The target is a BD-FAE-like domain-containing protein from Enterococcus.

Target sequence: MKILPITMEDTQNKLTVHAMGYVMDTIPEIDPNRRRPAIIICPGGGYHRLSPRESEPVAIQMLALGYQAFILQYSVDAESFYPKQLFQLAHLIRYVRQHAMEFTVDPEKIVVAGFSAVGHLT

Starting antibody Fv, numbered sequentially along each chain: VH: QVQLVQSGAEVKKPGASVKVSCKASGYTNYYFAFEWVRQAPRQGLEWMGEIIPFLNLTRLNQKFKDRVTMTRDTSTSTVYMELSSLRSEDTAVYYCAREDARNGGLYWGQGTLVTVSS VL: DIVMTQTPLSLSVTPGQPASISCRSSQSVQDKNGDNFLYWYLHKPGQPPQLLIYEASNRASGVPDRFSGSGSGTDFTLKISRVEAEDVGVYYCMQFTPSRLTFGGGTKVEIK

Structure prediction before any mutation:
Amino acid sequence: MKILPITMEDTQNKLTVHAMGYVMDTIPEIDPNRRRPAIIICPGGGYHRLSPRESEPVAIQMLALGYQAFILQYSVDAESFYPKQLFQLAHLIRYVRQHAMEFTVDPEKIVVAGFSAVGHLT
Amino acid sequence: QVQLVQSGAEVKKPGASVKVSCKASGYTNYYFAFEWVRQAPRQGLEWMGEIIPFLNLTRLNQKFKDRVTMTRDTSTSTVYMELSSLRSEDTAVYYCAREDARNGGLYWGQGTLVTVSS
Amino acid sequence: DIVMTQTPLSLSVTPGQPASISCRSSQSVQDKNGDNFLYWYLHKPGQPPQLLIYEASNRASGVPDRFSGSGSGTDFTLKISRVEAEDVGVYYCMQFTPSRLTFGGGTKVEIK
């Protein structure tokens, strides 16, 4: 298992995206070409008090269920709000898809999970 | 593999609107972005904007922001681009394109010729 | 916007000879993992653009090995080791970073 900090900048929209990846390695003796679905966890967008620390146990549980897991870390300053949160989510989805080889992810199988605000969108 | 099929060519008068459709055959329920790109005669490729249908999230080129609307119908796996207040310089081939999961690039539709003439 | 500048604007090449196309971006298109979000397309009349090279240096499926891409950060090159008649068209570089999508101005390749 690897824990990978992820940072992206969208300089056009003055937007920084932070995330943490929880990625299981392949087992070459079983299937060196195995690809896992990915889950992106959105821990509270103003409606929930779930911190990144509270999200890690959820990410680890999703690994046990066969997902690669990614926790979206919204800006911790007061400037992160709708629609910036949706753009941050969109950028992370694209990043995971573009790096699917590195993350051993099936880029066709990306799901999003979150509380309240994201649930309205999904 | 996924194919993008666009609506047919259109002839419009100045001041009218045009709505181009792009239907994705196959699985399109993921969070894939669709890009709209045009090419006027003797010009390069010009990005008009994008939509992520599942999120109903759009980003528009500022040049077109007041004249362009991008919408979707998720039940038919179709996205739309509508350009209003047409001018003769809007004569172009309009492409839709989708994120290609295999390589991070784009699949392209066949293009839709829009001719604006009086 | 990230401005993409292609040179030359056109090339006239004797069949079987090499061609080289340059693309420069106004800002780095490389992410913090070293991946370059730079793509090369060939656009032939009456057809949609065809992907040649993804992530600066990887050939797309079905693209002949005479096409190669190189570069990183802000400076990129597409090379055709031996130009053939089917390679005629307009070549575009494209960047696809978290900023918005932008294209180079295009390079028209013709056979002498």
């Amino acid at each position: 298992m690897k824990i990978l900090p992820i940072t992206m900048e969208d300089t056009q929209n003055k937007l920084t995206v932070h995330a943490m990846g929880y990625v299981m390695d392949t087992i070459p003796e079983i299937d060196p070409n195995r690809r896992r679905p990915a889950i992106i966890i959105c821990p509270g967008g103003g409606y929930h008090r779930l911190s990144p620390r509270e999200s890690e146990p959820v990410a680890i549980q999703m690994l046990a269920l066969g997902y690669q897991a990614f926790i979206l870390q919204y800006s911790v300053d007061a400037e992160s709000f709708y629609p910036k949160q949706l753009f941050q989510l969109a950028h992370l989805i694209r990043y995971v898809r573009q790096h699917a080889m590195e993350f051993t992810v099936d880029p066709e199988k990306i799901v999003v999970a979150g509380f309240s605000a994201v649930g309205h969108l999904t | 593999q996924v194919q993008l099929v666009q609506s047919g060519a259109e002839v419009k008068k100045p001041g009218a609107s045009v709505k181009v459709s792009c239907k994705a055959s196959g699985y399109t329920n993921y969070y894939f972005a669709f890009e709209w790109v045009r090419q006027a005669p003797r010009q390069g490729l010009e990005w008009m904007g994008e939509i992520i249908p599942f999120l109903n999230l759009t980003r528009l080129n500022q040049k077109f922001k007041d004249r362009v609307t991008m919408t979707r119908d998720t039940s038919t796996s179709t996205v739309y681009m509508e350009l209003s207040s047409l001018r003769s310089e809007d004569t172009a081939v309009y492409y839709c394109a989708r994120e290609d999961a295999r390589n991070g690039g784009l699949y392209w539709g066949q293009g839709t010729l829009v001719t604006v003439s009086s | 916007d990230i401005v993409m500048t292609q040179t030359p604007l056109s090339l006239s090449v004797t069949p079987g000879q090499p061609a080289s196309i340059s693309c420069r971006s106004s800002q780095s298109v490389q992410d913090k993992n070293g991946d370059n979000f730079l793509y090369w397309y060939l656009h032939k009349p009456g057809q949609p653009p065809q992907l040649l090279i993804y992530e600066a240096s990887n050939r797309a499926s079905g693209v002949p090995d005479r096409f190669s891409g190189s570069g990183s950060g802000t400076d990129f090159t597409l090379k055709i080791s031996r130009v053939e008649a089917e390679d005629v068209g307009v070549y575009y570089c494209m960047q696809f970073t978290p900023s918005r999508l932008t294209f180079g101005g295009g390079t028209k390749v013709e056979i002498k």

Nothing here has been measured: the structures and the outcomes alike are computed predictions.

## Heavy-chain L55Y

With the heavy-chain mutation L55Y, predicted binding is greatly diminished. Leu55, in CDR-H2, rests against Leu89 on a target helix, a simple pairing of aliphatic side chains. With tyrosine there, the model cannot place the antibody reliably, so there are no new contacts to interpret. A longer, rigid ring may fit this spot poorly. The starting design stays.

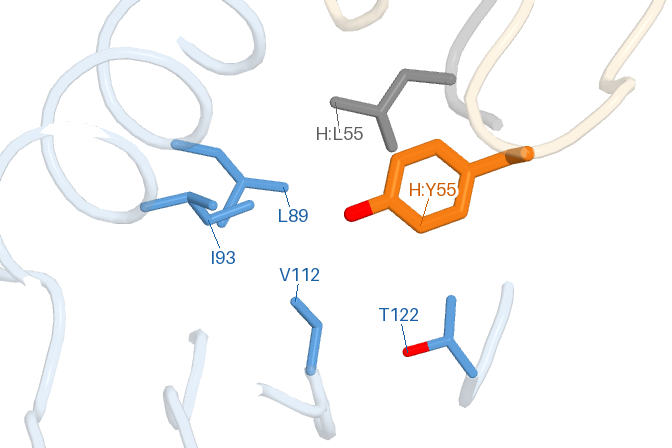
Heavy-chain L55Y, with the old side chain in gray, the new one in orange, and target Leu89, Ile93, Val112 and Thr122 in blue. Each close-up shows one of several predicted models, with close polar atoms joined by dashes; the text goes by what most predictions agree on, which may be fewer bonds.

## Heavy-chain F54A

If heavy-chain F54A is tested, it is expected to come out ahead of the starting design. Phe54, also in CDR-H2, leans on target Thr122, whereas alanine makes no lasting contact. Elsewhere, light-chain Pro98 gains contact with target Arg94 and light-chain Ser99 with target Asp10, while heavy-chain Arg59 loses its salt bridge to that aspartate. Perhaps the ring costs more than its contact is worth, and removing it lets the antibody settle better. F54A is carried forward.

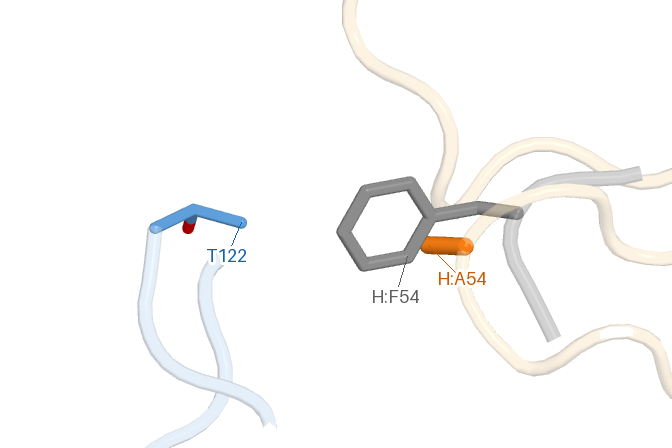
Heavy-chain F54A, shown with target Thr122.

## Heavy-chain F32Y

If heavy-chain F32Y goes ahead, the best design so far is predicted to remain the better binder. Phe32, in CDR-H1, lies against target Arg97 and Glu108. Tyrosine keeps that packing and adds hydrogen bonds to target Glu108 and the backbone of target Pro107. A polar group has to give up water to bond at an interface, however, and these bonds may not repay that cost. Phe32 stays.

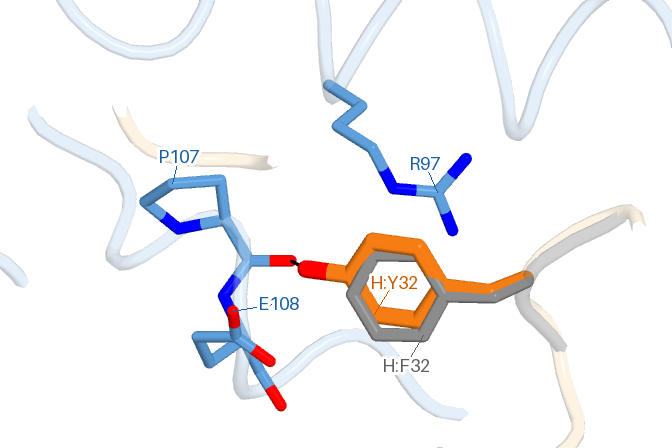
Heavy-chain F32Y, shown with target Arg97, Pro107 and Glu108.

## Heavy-chain F32H

When it comes to heavy-chain F32H, predicted binding gets worse than in the best design so far. Histidine still sits against target Arg97 and Glu108, and now hydrogen-bonds to both. As with tyrosine, extra polar contacts bring no benefit, which suggests that a nonpolar ring is the better partner for the aliphatic stems of these charged residues. The mutation is dropped.

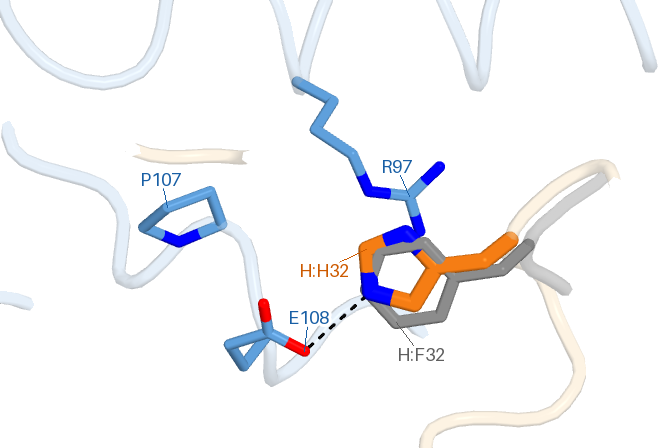
Heavy-chain F32H, shown with target Arg97, Pro107 and Glu108.

## Light-chain D31N

After light-chain D31N, the modelled interface is plausibly less stable than that of the best design so far. Asp31, in CDR-L1, touches target His99 and hydrogen-bonds to it, and asparagine does the same. Nearby, light-chain Phe37 loses contact with that histidine, and light-chain Pro98 trades target His91 for Gln98. The carboxylate may be a better partner for histidine than a neutral amide is, or the neighbouring shifts may be responsible. Asp31 is retained.

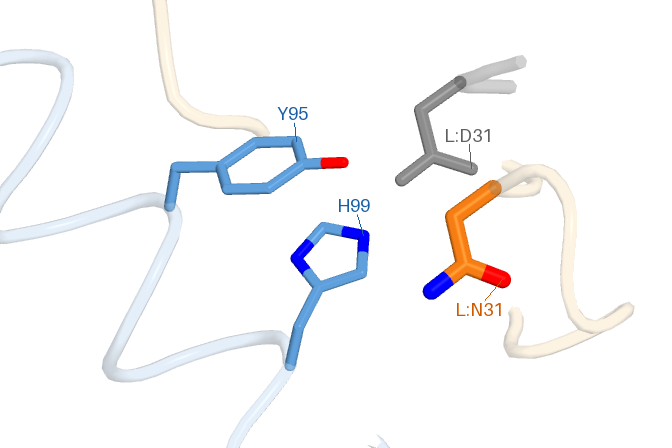
Light-chain D31N, shown with target Tyr95 and His99.

## Heavy-chain E50K

According to the prediction, the heavy-chain E50K variant binds far worse than the best design so far. Glu50, in CDR-H2, forms a salt bridge with target Arg94, as do heavy-chain Glu35 and Glu99. The lysine variant yields no trustworthy arrangement of the complex. The likely reason is that it removes a salt bridge and puts a positive charge where the arginine needs to sit. Glu50 stays.

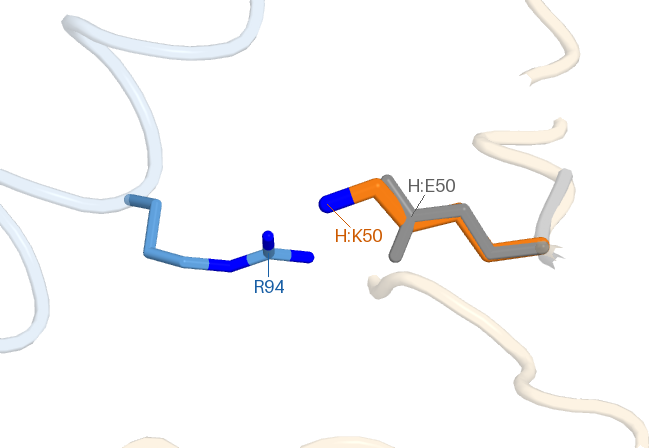
Heavy-chain E50K, laid onto the earlier design's pose and shown with target Arg94.

## Heavy-chain F32R

With heavy-chain F32R, computed binding falls far below that of the best design so far. Where phenylalanine lies against target Arg97 and Glu108, arginine leaves the binding geometry uncertain. Repulsion from target Arg97 could contribute, despite the nearby glutamate. Together with tyrosine and histidine, this points to a preference for a nonpolar ring, and Phe32 is kept.

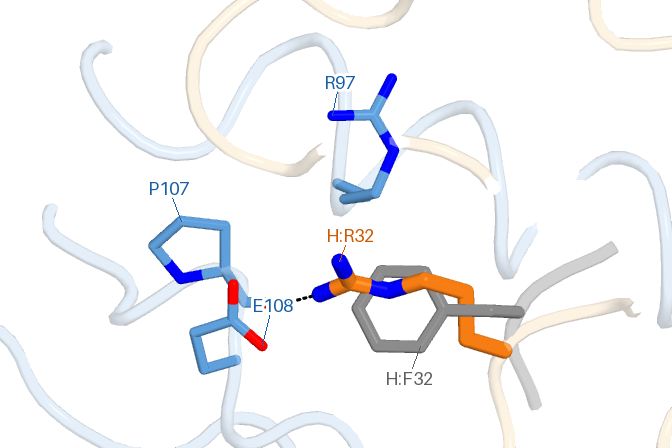
Heavy-chain F32R, shown with target Arg97, Pro107 and Glu108.

## Light-chain P98L

Put to the test, light-chain P98L is expected to come out ahead of the best design so far. Pro98, in CDR-L3, contacts target Met8, His91 and Arg94, with a backbone hydrogen bond to the arginine. Leucine keeps Met8 and His91 and reaches target Asp10 in place of Arg94. Meanwhile, light-chain Phe37 lets go of target His99, and light-chain Ser99 of target Asp10.

The contacts alone do not explain the gain. A longer side chain may span the target's strand and helix more comfortably, or the loop may benefit from losing proline's backbone constraint. P98L is carried forward with heavy-chain F54A.

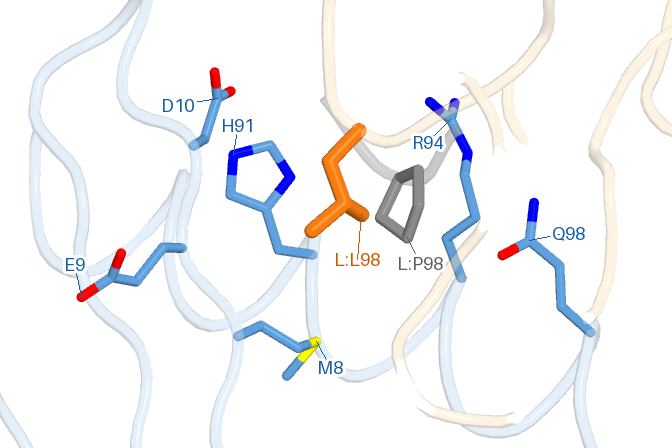
Light-chain P98L, shown with target residues including Met8, Asp10, His91 and Arg94.

## Light-chain F37T

If light-chain F37T is made, the best design so far is predicted to be much the better binder. Phe37, in CDR-L1, covers Gln98 on the target helix, while threonine finds no consistent partner. Heavy-chain Tyr31 gains a backbone hydrogen bond to target Arg97, evidently without making up the loss. A short, branched side chain probably cannot replace the broad face that a ring offers glutamine, and the ring may also support neighbouring loops. Phe37 stays.

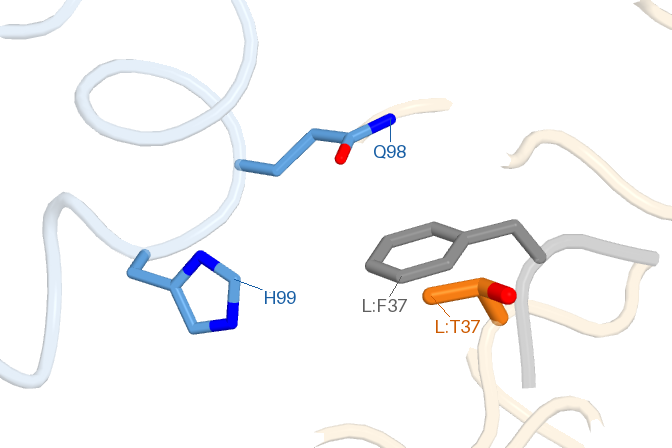
Light-chain F37T, shown with target Gln98 and His99.

## Heavy-chain I52W

As for heavy-chain I52W, predicted binding improves on the best design so far. Ile52, in CDR-H2, touches only target Ala90. Tryptophan keeps that contact and extends to target Ile93 and Arg94, a turn further along the helix. Backbone hydrogen bonds also appear between heavy-chain Tyr31 and target Arg97, and between light-chain Leu98 and target His91. The small alanine probably leaves room for the indole to cover more of the helix's nonpolar surface. I52W joins the mutations carried forward.

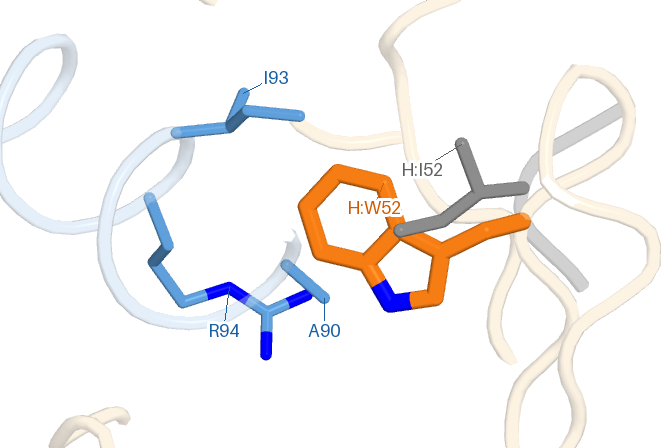
Heavy-chain I52W, shown with target Ala90, Ile93 and Arg94.

## Heavy-chain L55Y alongside Trp52

After heavy-chain L55Y in this newer background, the modelled interface is plausibly far less stable than that of the best design so far. Leu55 now contacts target Leu89 and Ala90. Tyrosine keeps Leu89, loses Ala90 and reaches target Leu86 and Leu121. A wider reach need not mean a better fit: the large drop in both backgrounds suggests that this hydrophobic patch accommodates tyrosine's bulk or hydroxyl poorly. Leu55 is retained.

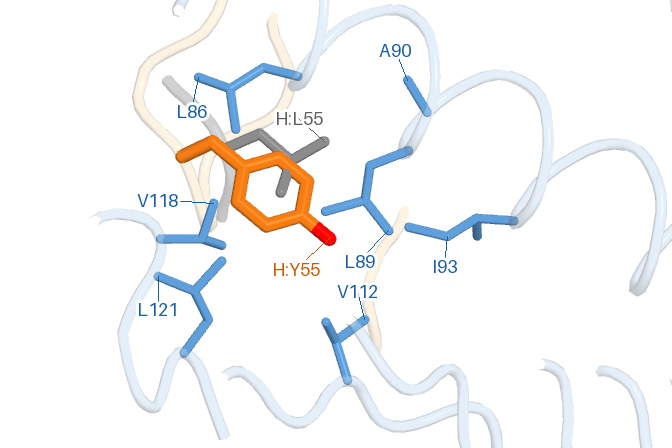
Heavy-chain L55Y, shown with target residues including Leu86, Leu89, Ala90 and Leu121.

## Light-chain L98E

According to the prediction, the light-chain L98E variant binds about as well as the best design so far. Leu98 at this stage lies against target Met8, His91 and Arg94, with a backbone hydrogen bond to the histidine. Glutamate only grazes His91, and heavy-chain Phe32 loses contact with target Glu108. These losses do not explain an unchanged outcome, but they hint that the earlier gain owes more to removing proline than to leucine's packing. Leu98 stays.

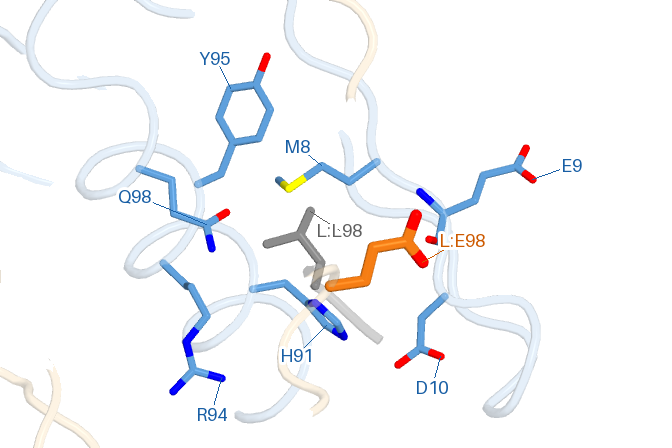
Light-chain L98E, shown with target residues including Met8, His91 and Arg94.

## Heavy-chain A54T

With heavy-chain A54T, predicted binding is preserved at about the level of the best design so far. Neither alanine nor threonine holds a contact with the target. This fits the idea that the position does well with a small side chain, polar or not, and less well with phenylalanine's bulk. Ala54 is kept.

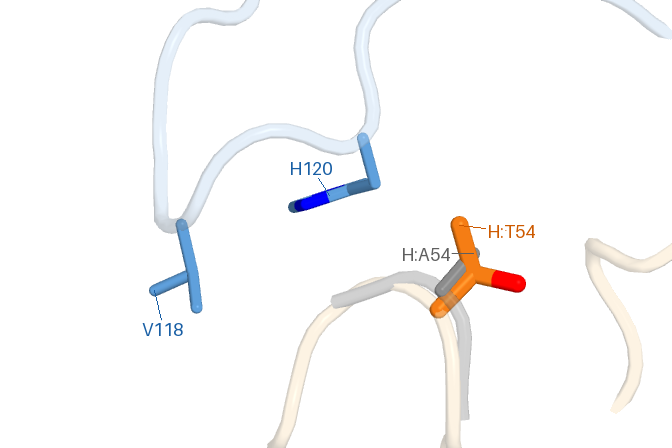
Heavy-chain A54T, shown with target Val118 and His120.

## Heavy-chain R102E

If heavy-chain R102E is tested, it is expected to come out roughly level with the best design so far. Arg102, in CDR-H3, has no persistent partner on the target. Glutamate forms a salt bridge with target Arg35 but also comes close to target Asp106, so attraction and repulsion may cancel. The mutation is not kept.

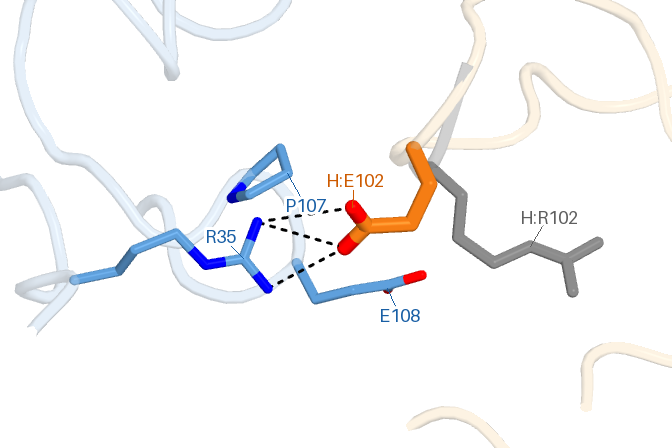
Heavy-chain R102E, shown with target Arg35, Pro107 and Glu108.

## The best design and what the predictions favor

The top-ranked variant combines heavy-chain F54A and I52W with light-chain P98L. It is predicted to bind far better than the starting design, and its interface is modelled with confidence.

Final sequence: VH: QVQLVQSGAEVKKPGASVKVSCKASGYTNYYFAFEWVRQAPRQGLEWMGEIWPALNLTRLNQKFKDRVTMTRDTSTSTVYMELSSLRSEDTAVYYCAREDARNGGLYWGQGTLVTVSS VL: DIVMTQTPLSLSVTPGQPASISCRSSQSVQDKNGDNFLYWYLHKPGQPPQLLIYEASNRASGVPDRFSGSGSGTDFTLKISRVEAEDVGVYYCMQFTLSRLTFGGGTKVEIK

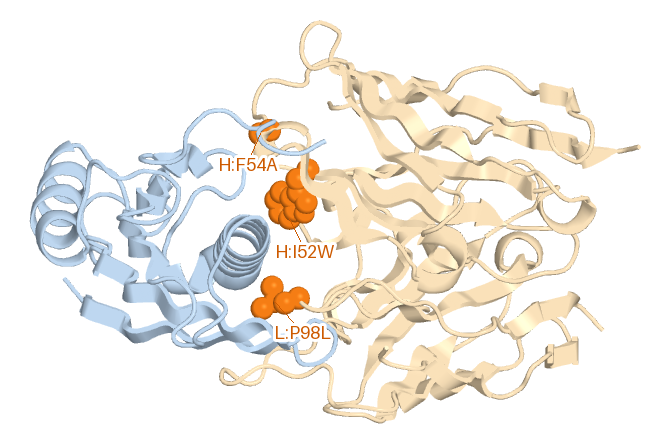
The whole final complex, with the target in pale blue, the antibody in pale orange, and the side chains that differ from the start as orange spheres.

The predictions favor a binder that matches both the charged and the nonpolar parts of the target's helical surface from Leu86 to His99. Acidic side chains meet its arginines: heavy-chain Glu35, Glu50 and Glu99 pair with target Arg94, and Glu99 also with target Arg97, although only Glu50 is probed by mutation. Beside them, heavy-chain position 52 favors a large aromatic over target Ala90 and Ile93, position 55 a leucine against target Leu89, and position 32 a phenylalanine against target Arg97 and Glu108. Heavy-chain position 54 is best kept small.

On the light-chain side, the predictions favor a ring at position 37 against target Gln98 and aspartate at position 31 next to target His99, while position 98 accepts leucine or glutamate in place of proline. They argue against a positive charge at heavy-chain position 50, tyrosine at heavy-chain position 55, and trimming light-chain Phe37 to threonine. They also disfavor polar replacements for heavy-chain Phe32, even those that add hydrogen bonds.